The starting design is a nanobody with no settled position on its target, an HMA domain-containing protein from Methylobacteriaceae. All structures and outcomes here come from computer prediction, and none is measured in an experiment.

Target sequence: MTVYKVKGMTCAGCARAIERAIRKQVTGNPAVEVDLEKGEVQVGNDADPQIVNFAIEGLGYQVEAVR

Starting nanobody: EVQLVESGGGLVQPGGSLTLSCAASGFIISDYSMAWYRQAPGKKRELVAGIARSGRAMYMDSVKGRFTISRDNAKNSVYLQMNSLRAEDTAVYYCATVFADKGTPDRDFEYLWGQGTLVTVSS

Modelled complex:
Amino acid sequence: MTVYKVKGMTCAGCARAIERAIRKQVTGNPAVEVDLEKGEVQVGNDADPQIVNFAIEGLGYQVEAVR
Amino acid sequence: EVQLVESGGGLVQPGGSLTLSCAASGFIISDYSMAWYRQAPGKKRELVAGIARSGRAMYMDSVKGRFTISRDNAKNSVYLQMNSLRAEDTAVYYCATVFADKGTPDRDFEYLWGQGTLVTVSS
């Protein structure tokens, strides 16, 4: 799993929107897990990080780190 | 009224080039990430390229090195330069953005789409 540190993700609705955006833009039905307490989004390793970053940033959130 | 209008599509030979334009009205594109999608007959609409508010571009692997996305905030427009075109690039191309308040429940955001412009790559 690739971990994206996301600034501004503070509510359950935010988490659902981010998951939906990632699933719309990343093909292959990626694994997506959101941890609101840590401010992190985990996405399966086969998802292109550029596409995931674009999906999150397109909703107005900031990706601070990828590990 | 808020809309995106694509233009520049047409018939081109393999190996050829084409520039698509997307003019926005009713809103200022500088506040939005913008993207190009395409839909080939019988297929789902797929992301092709995106450009962030910062100007940072991203490309799907199938078009990397051949397509260039750019924006001109003064003209409120987004462009897709397509080079080295192939038959598999034949599709209707759509300009899009996320057009909703980011702080609302997950059903409140929508993608704003243009009506599309057809690109046909045929010998």

Residues are numbered consecutively along each chain, not by an antibody scheme.

What happens when the binder takes R56N and M58F in CDR2, along with K102Y and F109Q in CDR3? None of the original residues has a reliable contact. The variant is a poorer predicted binder than the start. It has no clear placement either, so contacts cannot explain the decline.

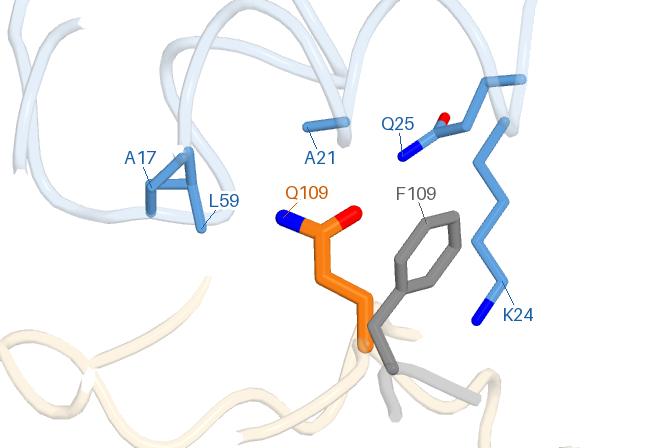
F109Q near target Ala17, Ala21, Lys24, Gln25 and Leu59, with the old binder laid onto the new pose (old side chain gray, new one orange, target residues blue). Each close-up shows one of several predicted models, with close polar atoms joined by dashes; a bond that most other predictions lack is treated as absent in the text.

How does the starting design respond to Y59D and F109I, which replace two aromatic residues with no established partners? Predicted binding stays about the same. An acid in CDR2 and a branched side chain in CDR3 leave the pose unresolved, and neither is kept.

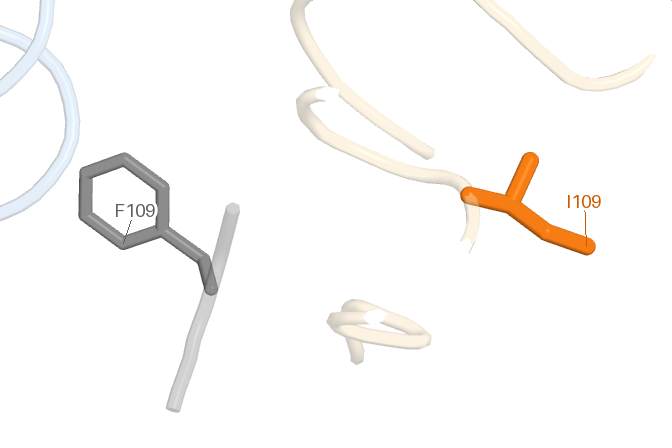
F109I, with the old binder laid onto the new pose and no target residue close enough to draw.

Does it matter if R107E reverses a charge in CDR3 while Y111S removes a ring? Neither old residue can be assigned a contact. This variant is no better or poorer a predicted binder, and its position remains uncertain, so the starting design stays.

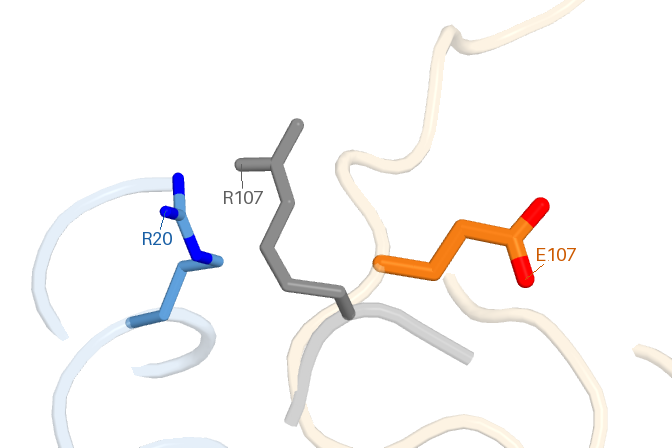
R107E, shown with target Arg20.

What do V98M and K102Y do together, at two CDR3 positions with no defined contacts? They give a better predicted binder, which becomes the best design so far. A definite pose emerges: Met98 rests against target Ala21, Ala55 and Gly58, while Tyr102 hydrogen-bonds to the backbone of target Gly58 and lies on Leu59 and Gly60. Methionine's long, flexible side chain may fill space left by the small target residues. Neither mutation is tested alone, though K102Y did not produce a stable pose with its earlier companions.

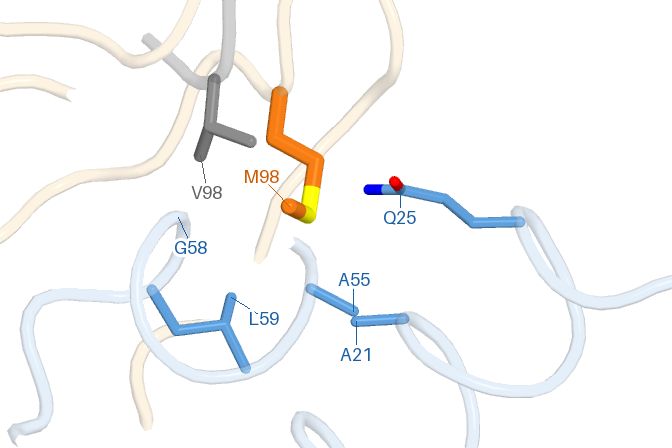
V98M among target Ala21, Gln25, Ala55, Gly58 and Leu59.

What if S33G and G50D are added to this new design? Ser33 in CDR1 sits against target Phe54, and Gly50 in CDR2 just grazes it. The result is a far poorer predicted binder, and the pose is no longer dependable. Removing a small packing side chain or putting a charge beside a hydrophobic ring could each be costly, but the two effects cannot be separated.

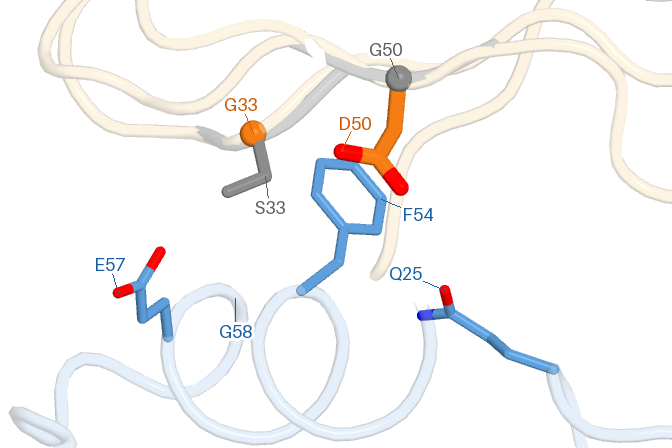
S33G and G50D near target Gln25, Phe54, Glu57 and Gly58, with the variant laid onto the earlier design's pose.

How does Y59R fare, given that Tyr59 in CDR2 hydrogen-bonds through its backbone to target Gln50? The variant is about as good a predicted binder as the best design so far, and is not adopted. Arg59 only brushes Gln50, which suggests that neither the ring nor that hydrogen bond contributes much.

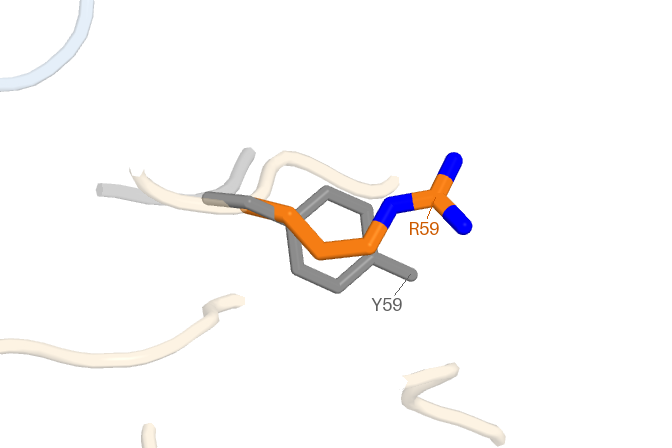
Y59R, with no target residue near enough to be shown.

What comes of Y111H in CDR3, where Tyr111 lies against target Lys24 and Gln25 and hydrogen-bonds to the latter? With histidine, the nanobody is a poorer predicted binder and can no longer be placed with confidence. The smaller, more polar ring probably covers the carbon stretches of those two target side chains less well.

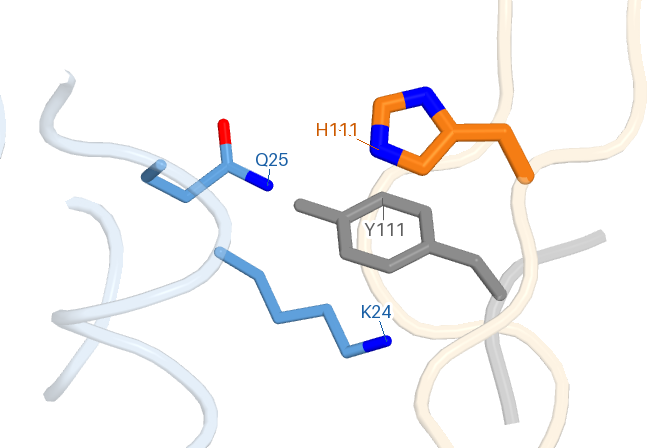
Y111H beside target Lys24 and Gln25.

What is the effect of introducing two rings with G50Y and R107F? Gly50 lightly touches target Phe54, while Arg107 in CDR3 hydrogen-bonds to the backbone of target Leu59 and leans on Tyr61. The pair makes a poorer predicted binder, without a trustworthy pose. Crowding at position 50 and loss of the arginine's hydrogen bond are both plausible causes.

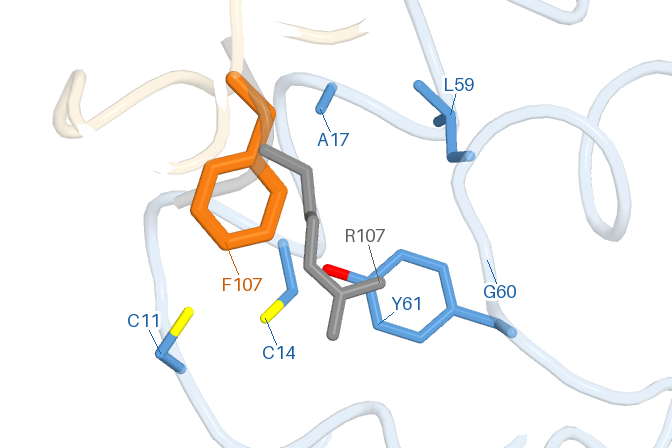
R107F with target Cys11, Cys14, Ala17, Leu59, Gly60 and Tyr61.

Does A100V make a difference, when Ala100 in CDR3 has no consistent contact with the target? This variant is a better predicted binder, and the mutation is carried forward with V98M and K102Y. Val100 now reaches target Leu59. Its two extra methyl groups likely close a gap and shield more of that hydrophobic side chain from water.

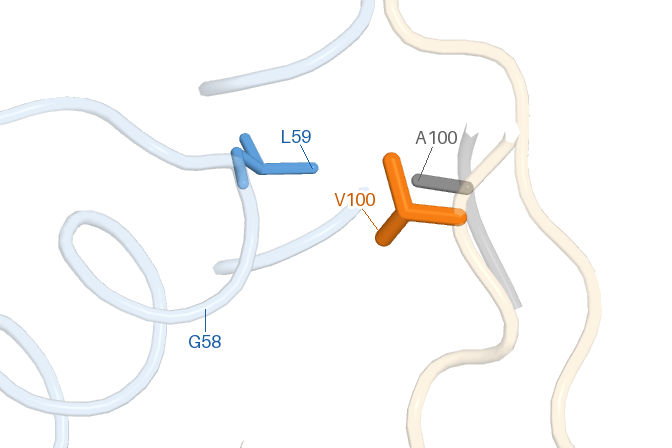
A100V next to target Gly58 and Leu59.

How does CDR3 respond to F109P? Phe109 covers target Arg20, Ala21 and Leu59, and its backbone hydrogen-bonds to Arg20. The proline version is a poorer predicted binder. Pro109 still meets Arg20 and Ala21 but loses Leu59 and the hydrogen bond, and the binder's Met98 shifts from target Ala55, Gly58 and Leu59 toward Gln25. New contacts, including a backbone hydrogen bond from binder Asp106 to target Arg20, apparently do not repay the lost packing.

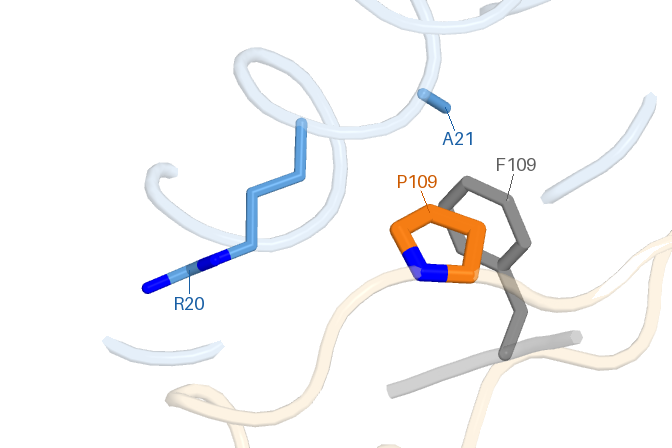
F109P by target Arg20 and Ala21, with the old binder laid onto the new pose.

And what of R107P, which replaces the arginine that bonds to the backbone of target Leu59 and rests on Tyr61? It yields a poorer predicted binder. Pro107 touches target Cys11 instead, while binder Pro105 leaves Cys11 and Met98 leaves target Ala21. Proline has neither arginine's reach nor its hydrogen-bond donors, and the one new contact seems too little compensation.

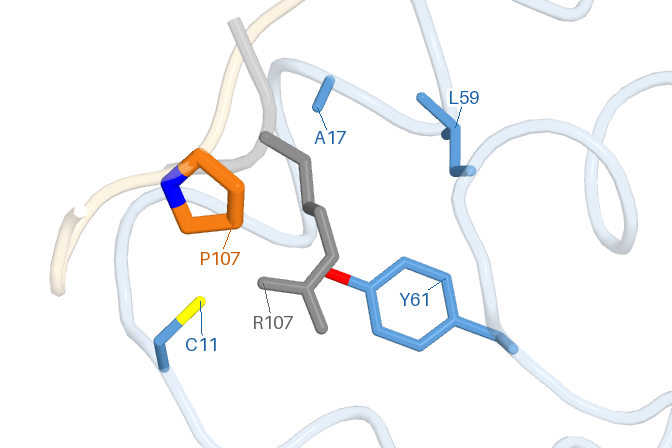
R107P with target Cys11, Ala17, Leu59 and Tyr61.

What happens when A52T, S54R and R56Q in CDR2 are combined with Y111F in CDR3? Beforehand, Ala52 skims target Phe54 and Glu57, Ser54 has no steady partner, and Arg56 forms a salt bridge with target Glu57. Tyr111 lies on target Lys24 and Gln25, hydrogen-bonding to Gln25. The combination is a better predicted binder, and all four mutations enter the best design so far.

Thr52 packs against target Phe54 and Glu57. Arg54 takes over the salt bridge and also meets target Gln62, leaving Gln56 in faint contact with target Asn53 and Glu57. Phe111 keeps the tyrosine's packing, suggesting that the ring matters more than the hydroxyl. Elsewhere, binder Arg53 gains a hydrogen bond to the backbone of target Gly60, and binder Glu110 a salt bridge with target Arg20, while losses include Tyr102's bond to target Gly58. Closer packing and added charge pairing may explain the gain, but no single mutation can claim it.

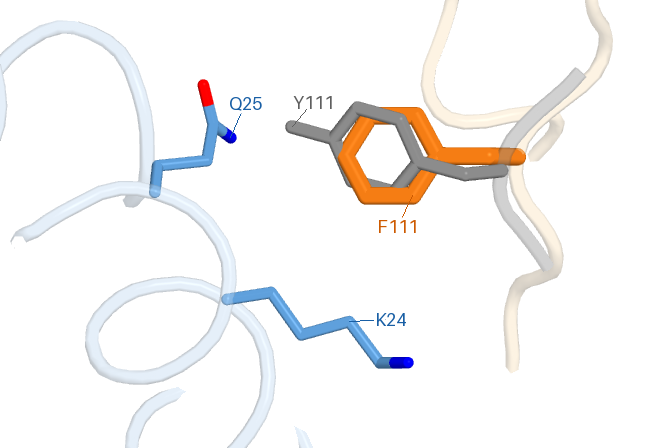
Y111F alongside target Lys24 and Gln25.

How do R107P and F109P behave as a pair? Arg107 holds the backbone of target Leu59 and contacts Tyr61, while Phe109 engages target Arg20, Ala21 and Leu59. The variant is roughly an equal predicted binder, and is not kept. Pro107 settles on target Gly13 and Ala17, and Pro109 on target Ala17, Arg20, Ala21 and Leu59. Their backbones hydrogen-bond to Arg20 and Lys24 of the target, respectively. The loop seems to find another fit that offsets its losses, which include binder Asp108's salt bridge with Arg20.

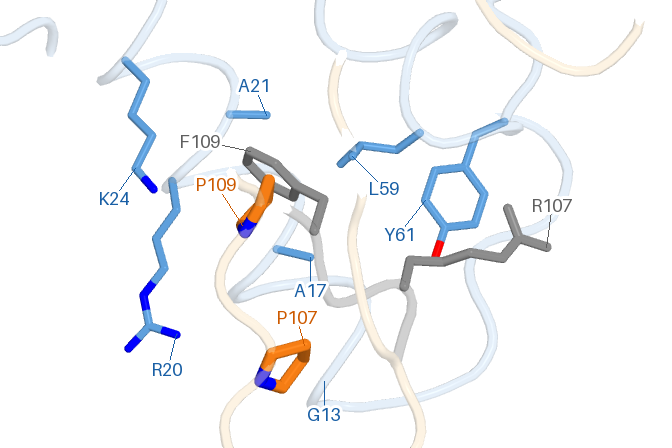
F109P and R107P amid target Gly13, Ala17, Arg20, Ala21, Lys24, Leu59 and Tyr61.

What do G50P and Y59N do in CDR2, where Gly50 grazes target Phe54 and Tyr59's backbone bonds to target Gln50? They produce a far poorer predicted binder. Asn59 keeps the hydrogen bond and Pro50 presses on Phe54, but the binder's Thr52 and Met58 both lose that ring. Since position 59 tolerated arginine, a proline that distorts the strand or displaces its neighbors is the likelier cause, although it is not tested alone.

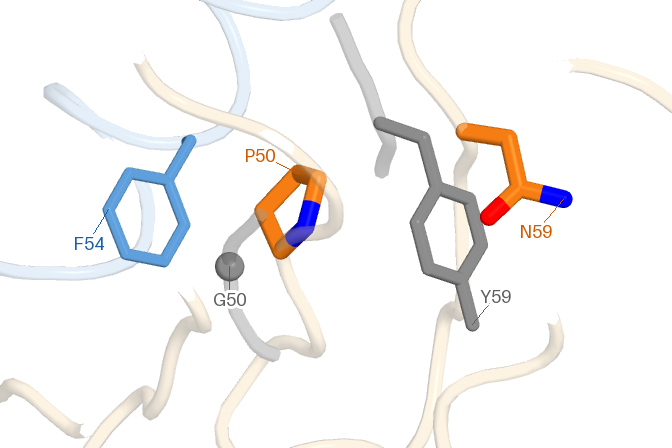
Y59N and G50P, shown with target Phe54.

How does R107P fare alone now that CDR2 has changed? Arg107 still bonds to the backbone of target Leu59 and lies against Tyr61. The variant is again a poorer predicted binder. Pro107 contacts target Cys11 and Gly13, and binder Tyr102 picks up a bond to the Leu59 backbone, but Met98 loses target Ala21 and Glu110 its salt bridge with target Arg20. Without Pro109, the loop apparently misses the compensating fit of the double proline.

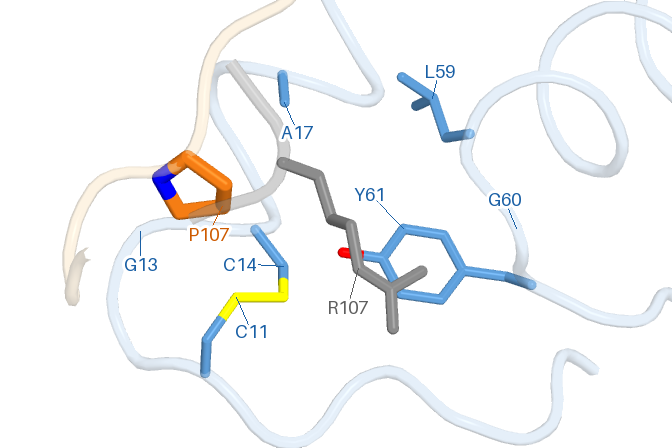
R107P near target Cys11, Gly13, Cys14, Ala17, Leu59, Gly60 and Tyr61.

What follows from changing CDR3 with M98V, D106Q, R107M and F109Y? Met98 touches target Ala21, Gly58 and Leu59, and Asp106 target Gly13. Arg107 engages target Leu59 and Tyr61, and Phe109 target Arg20, Ala21 and Leu59. This is a much poorer predicted binder. Val98 and Gln106 make no lasting contact, Met107 moves to target Cys11, Gly13, Cys14 and Ala17, and Tyr109 retains only Arg20. The withdrawal of several side chains from target Ala21 and Leu59 probably accounts for much of the drop.

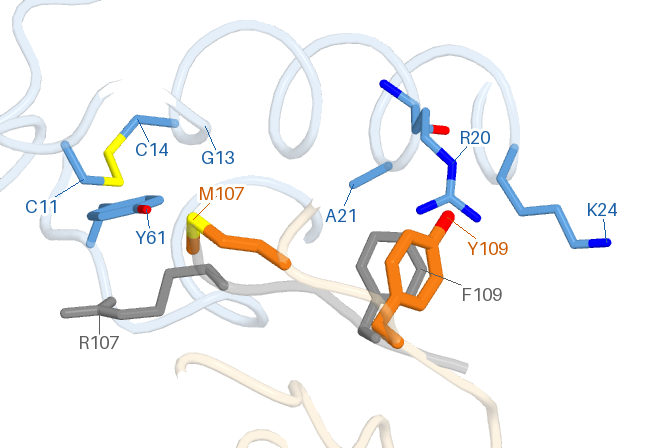
F109Y and R107M with target Cys11, Gly13, Cys14, Arg20, Ala21, Lys24 and Tyr61.

How do the aromatic mutations M34F, G50Y, R54Y and Y59F work out? Met34 in CDR1 and Gly50 only brush target Phe54, Arg54 pairs with target Glu57 and touches Gln62, and Tyr59's backbone bonds to target Gln50. The nanobody becomes a far poorer predicted binder. Phe34 and Phe59 behave like their predecessors, but Tyr54 keeps only Gln62, having no charge for the salt bridge. Tyr50 meets target Phe54 as binder Ser33 and Thr52 lose it. Both the missing charge pair and crowding at position 50 may contribute.

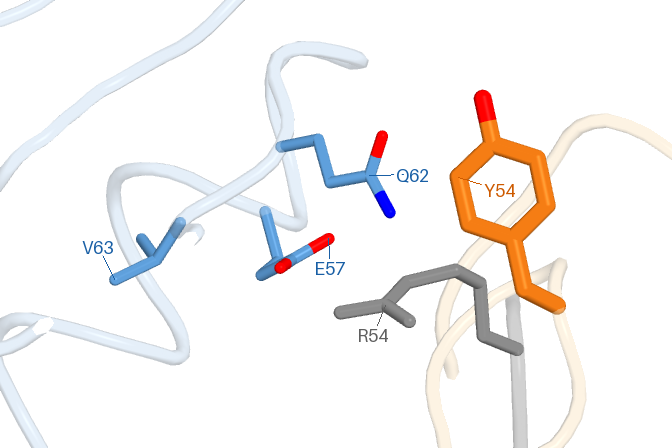
R54Y beside target Glu57, Gln62 and Val63.

What does F109P do by itself in the best design so far, where Phe109 covers target Arg20, Ala21 and Leu59 and bonds to Arg20 through its backbone? A poorer predicted binder results. Pro109 contacts target Arg20, Ala21 and Lys24, with a backbone hydrogen bond to Lys24, but misses Leu59. Binder Arg107 also loses its hold on target Leu59 and Tyr61. As with the earlier F109P, reduced contact around Leu59 is a likely cost.

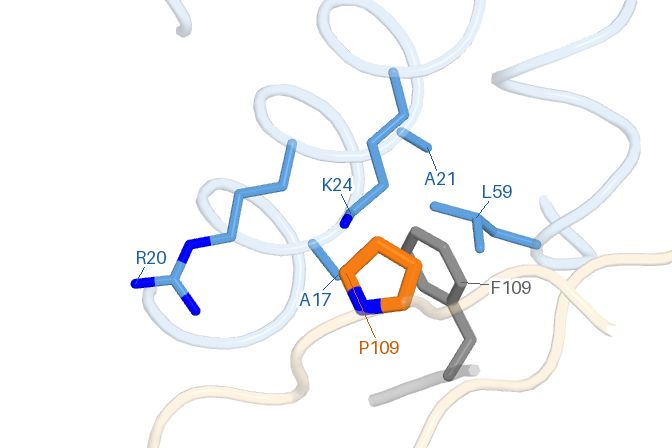
F109P among target Ala17, Arg20, Ala21, Lys24 and Leu59.

What if Y59R is combined with Y102A, R107G and F111L? Tyr59 bonds to target Gln50, and Tyr102 skims target Gly58, Leu59 and Gly60. Arg107 engages target Leu59 and Tyr61, and Phe111 covers target Lys24 and Gln25. The variant is a poorer predicted binder by a wide margin. Arg59 and Gly107 only graze target Gln50 and Ala17, respectively, Ala102 has no steady partner, and Leu111 keeps just Lys24. Binder Met98 also loses target Ala21 and Leu59. Because Y59R alone changed little, the three smaller CDR3 residues are probably responsible between them.

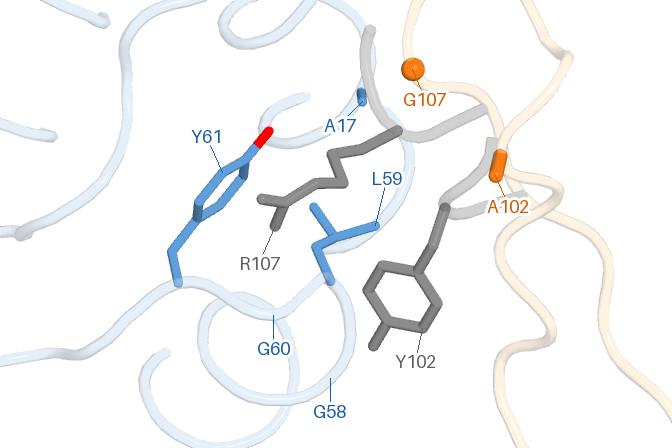
R107G and Y102A with target Ala17, Gly58, Leu59, Gly60 and Tyr61.

The best design overall carries A52T, S54R, R56Q, V98M, A100V, K102Y and Y111F. It is a far better predicted binder than the start, although its interface is modelled with only moderate confidence.

Final sequence: EVQLVESGGGLVQPGGSLTLSCAASGFIISDYSMAWYRQAPGKKRELVAGITRRGQAMYMDSVKGRFTISRDNAKNSVYLQMNSLRAEDTAVYYCATMFVDYGTPDRDFEFLWGQGTLVTVSS

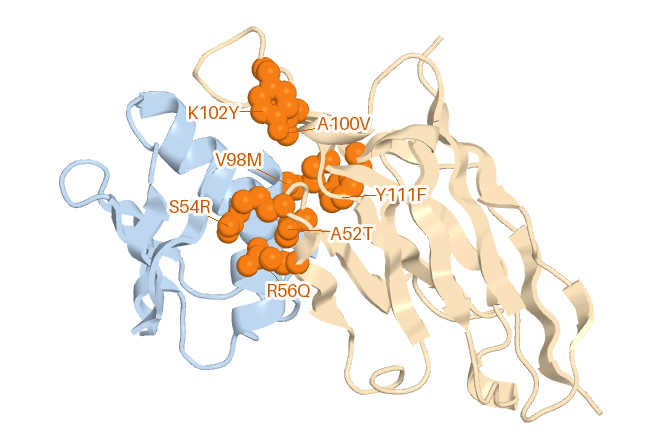
The whole final complex, with the target pale blue, the binder pale orange and the side chains that differ from the start as orange spheres.

Against this target, the predictions favor a CDR3 that covers the helical patch at target Ala21, Gly58 and Leu59 with hydrophobic side chains: a long one at binder position 98, valine at 100 and phenylalanine at 109. Of the retained mutations, only A100V shows its benefit in isolation. Around that patch, they favor binder Arg107 reaching the backbone of target Leu59 and the side of Tyr61, and tyrosine or phenylalanine at 111 over target Lys24 and Gln25. Charges are matched too, with binder Asp108 and Glu110 facing target Arg20, and a CDR2 arginine facing target Glu57.

A second patch centers on target Phe54, which is enclosed by the binder's small Ser33, Ala35 and Thr52 and its flexible Met58. Glycine looks safest at binder position 50, since every variant replacing it is a poorer predicted binder, though each also carries other mutations. Position 59, which makes its contact through the backbone, appears more forgiving. The predictions argue against crowding target Phe54, leaving Glu57 without a positive partner, shortening the CDR3 side chains around Leu59, and placing a lone proline at binder position 107 or 109.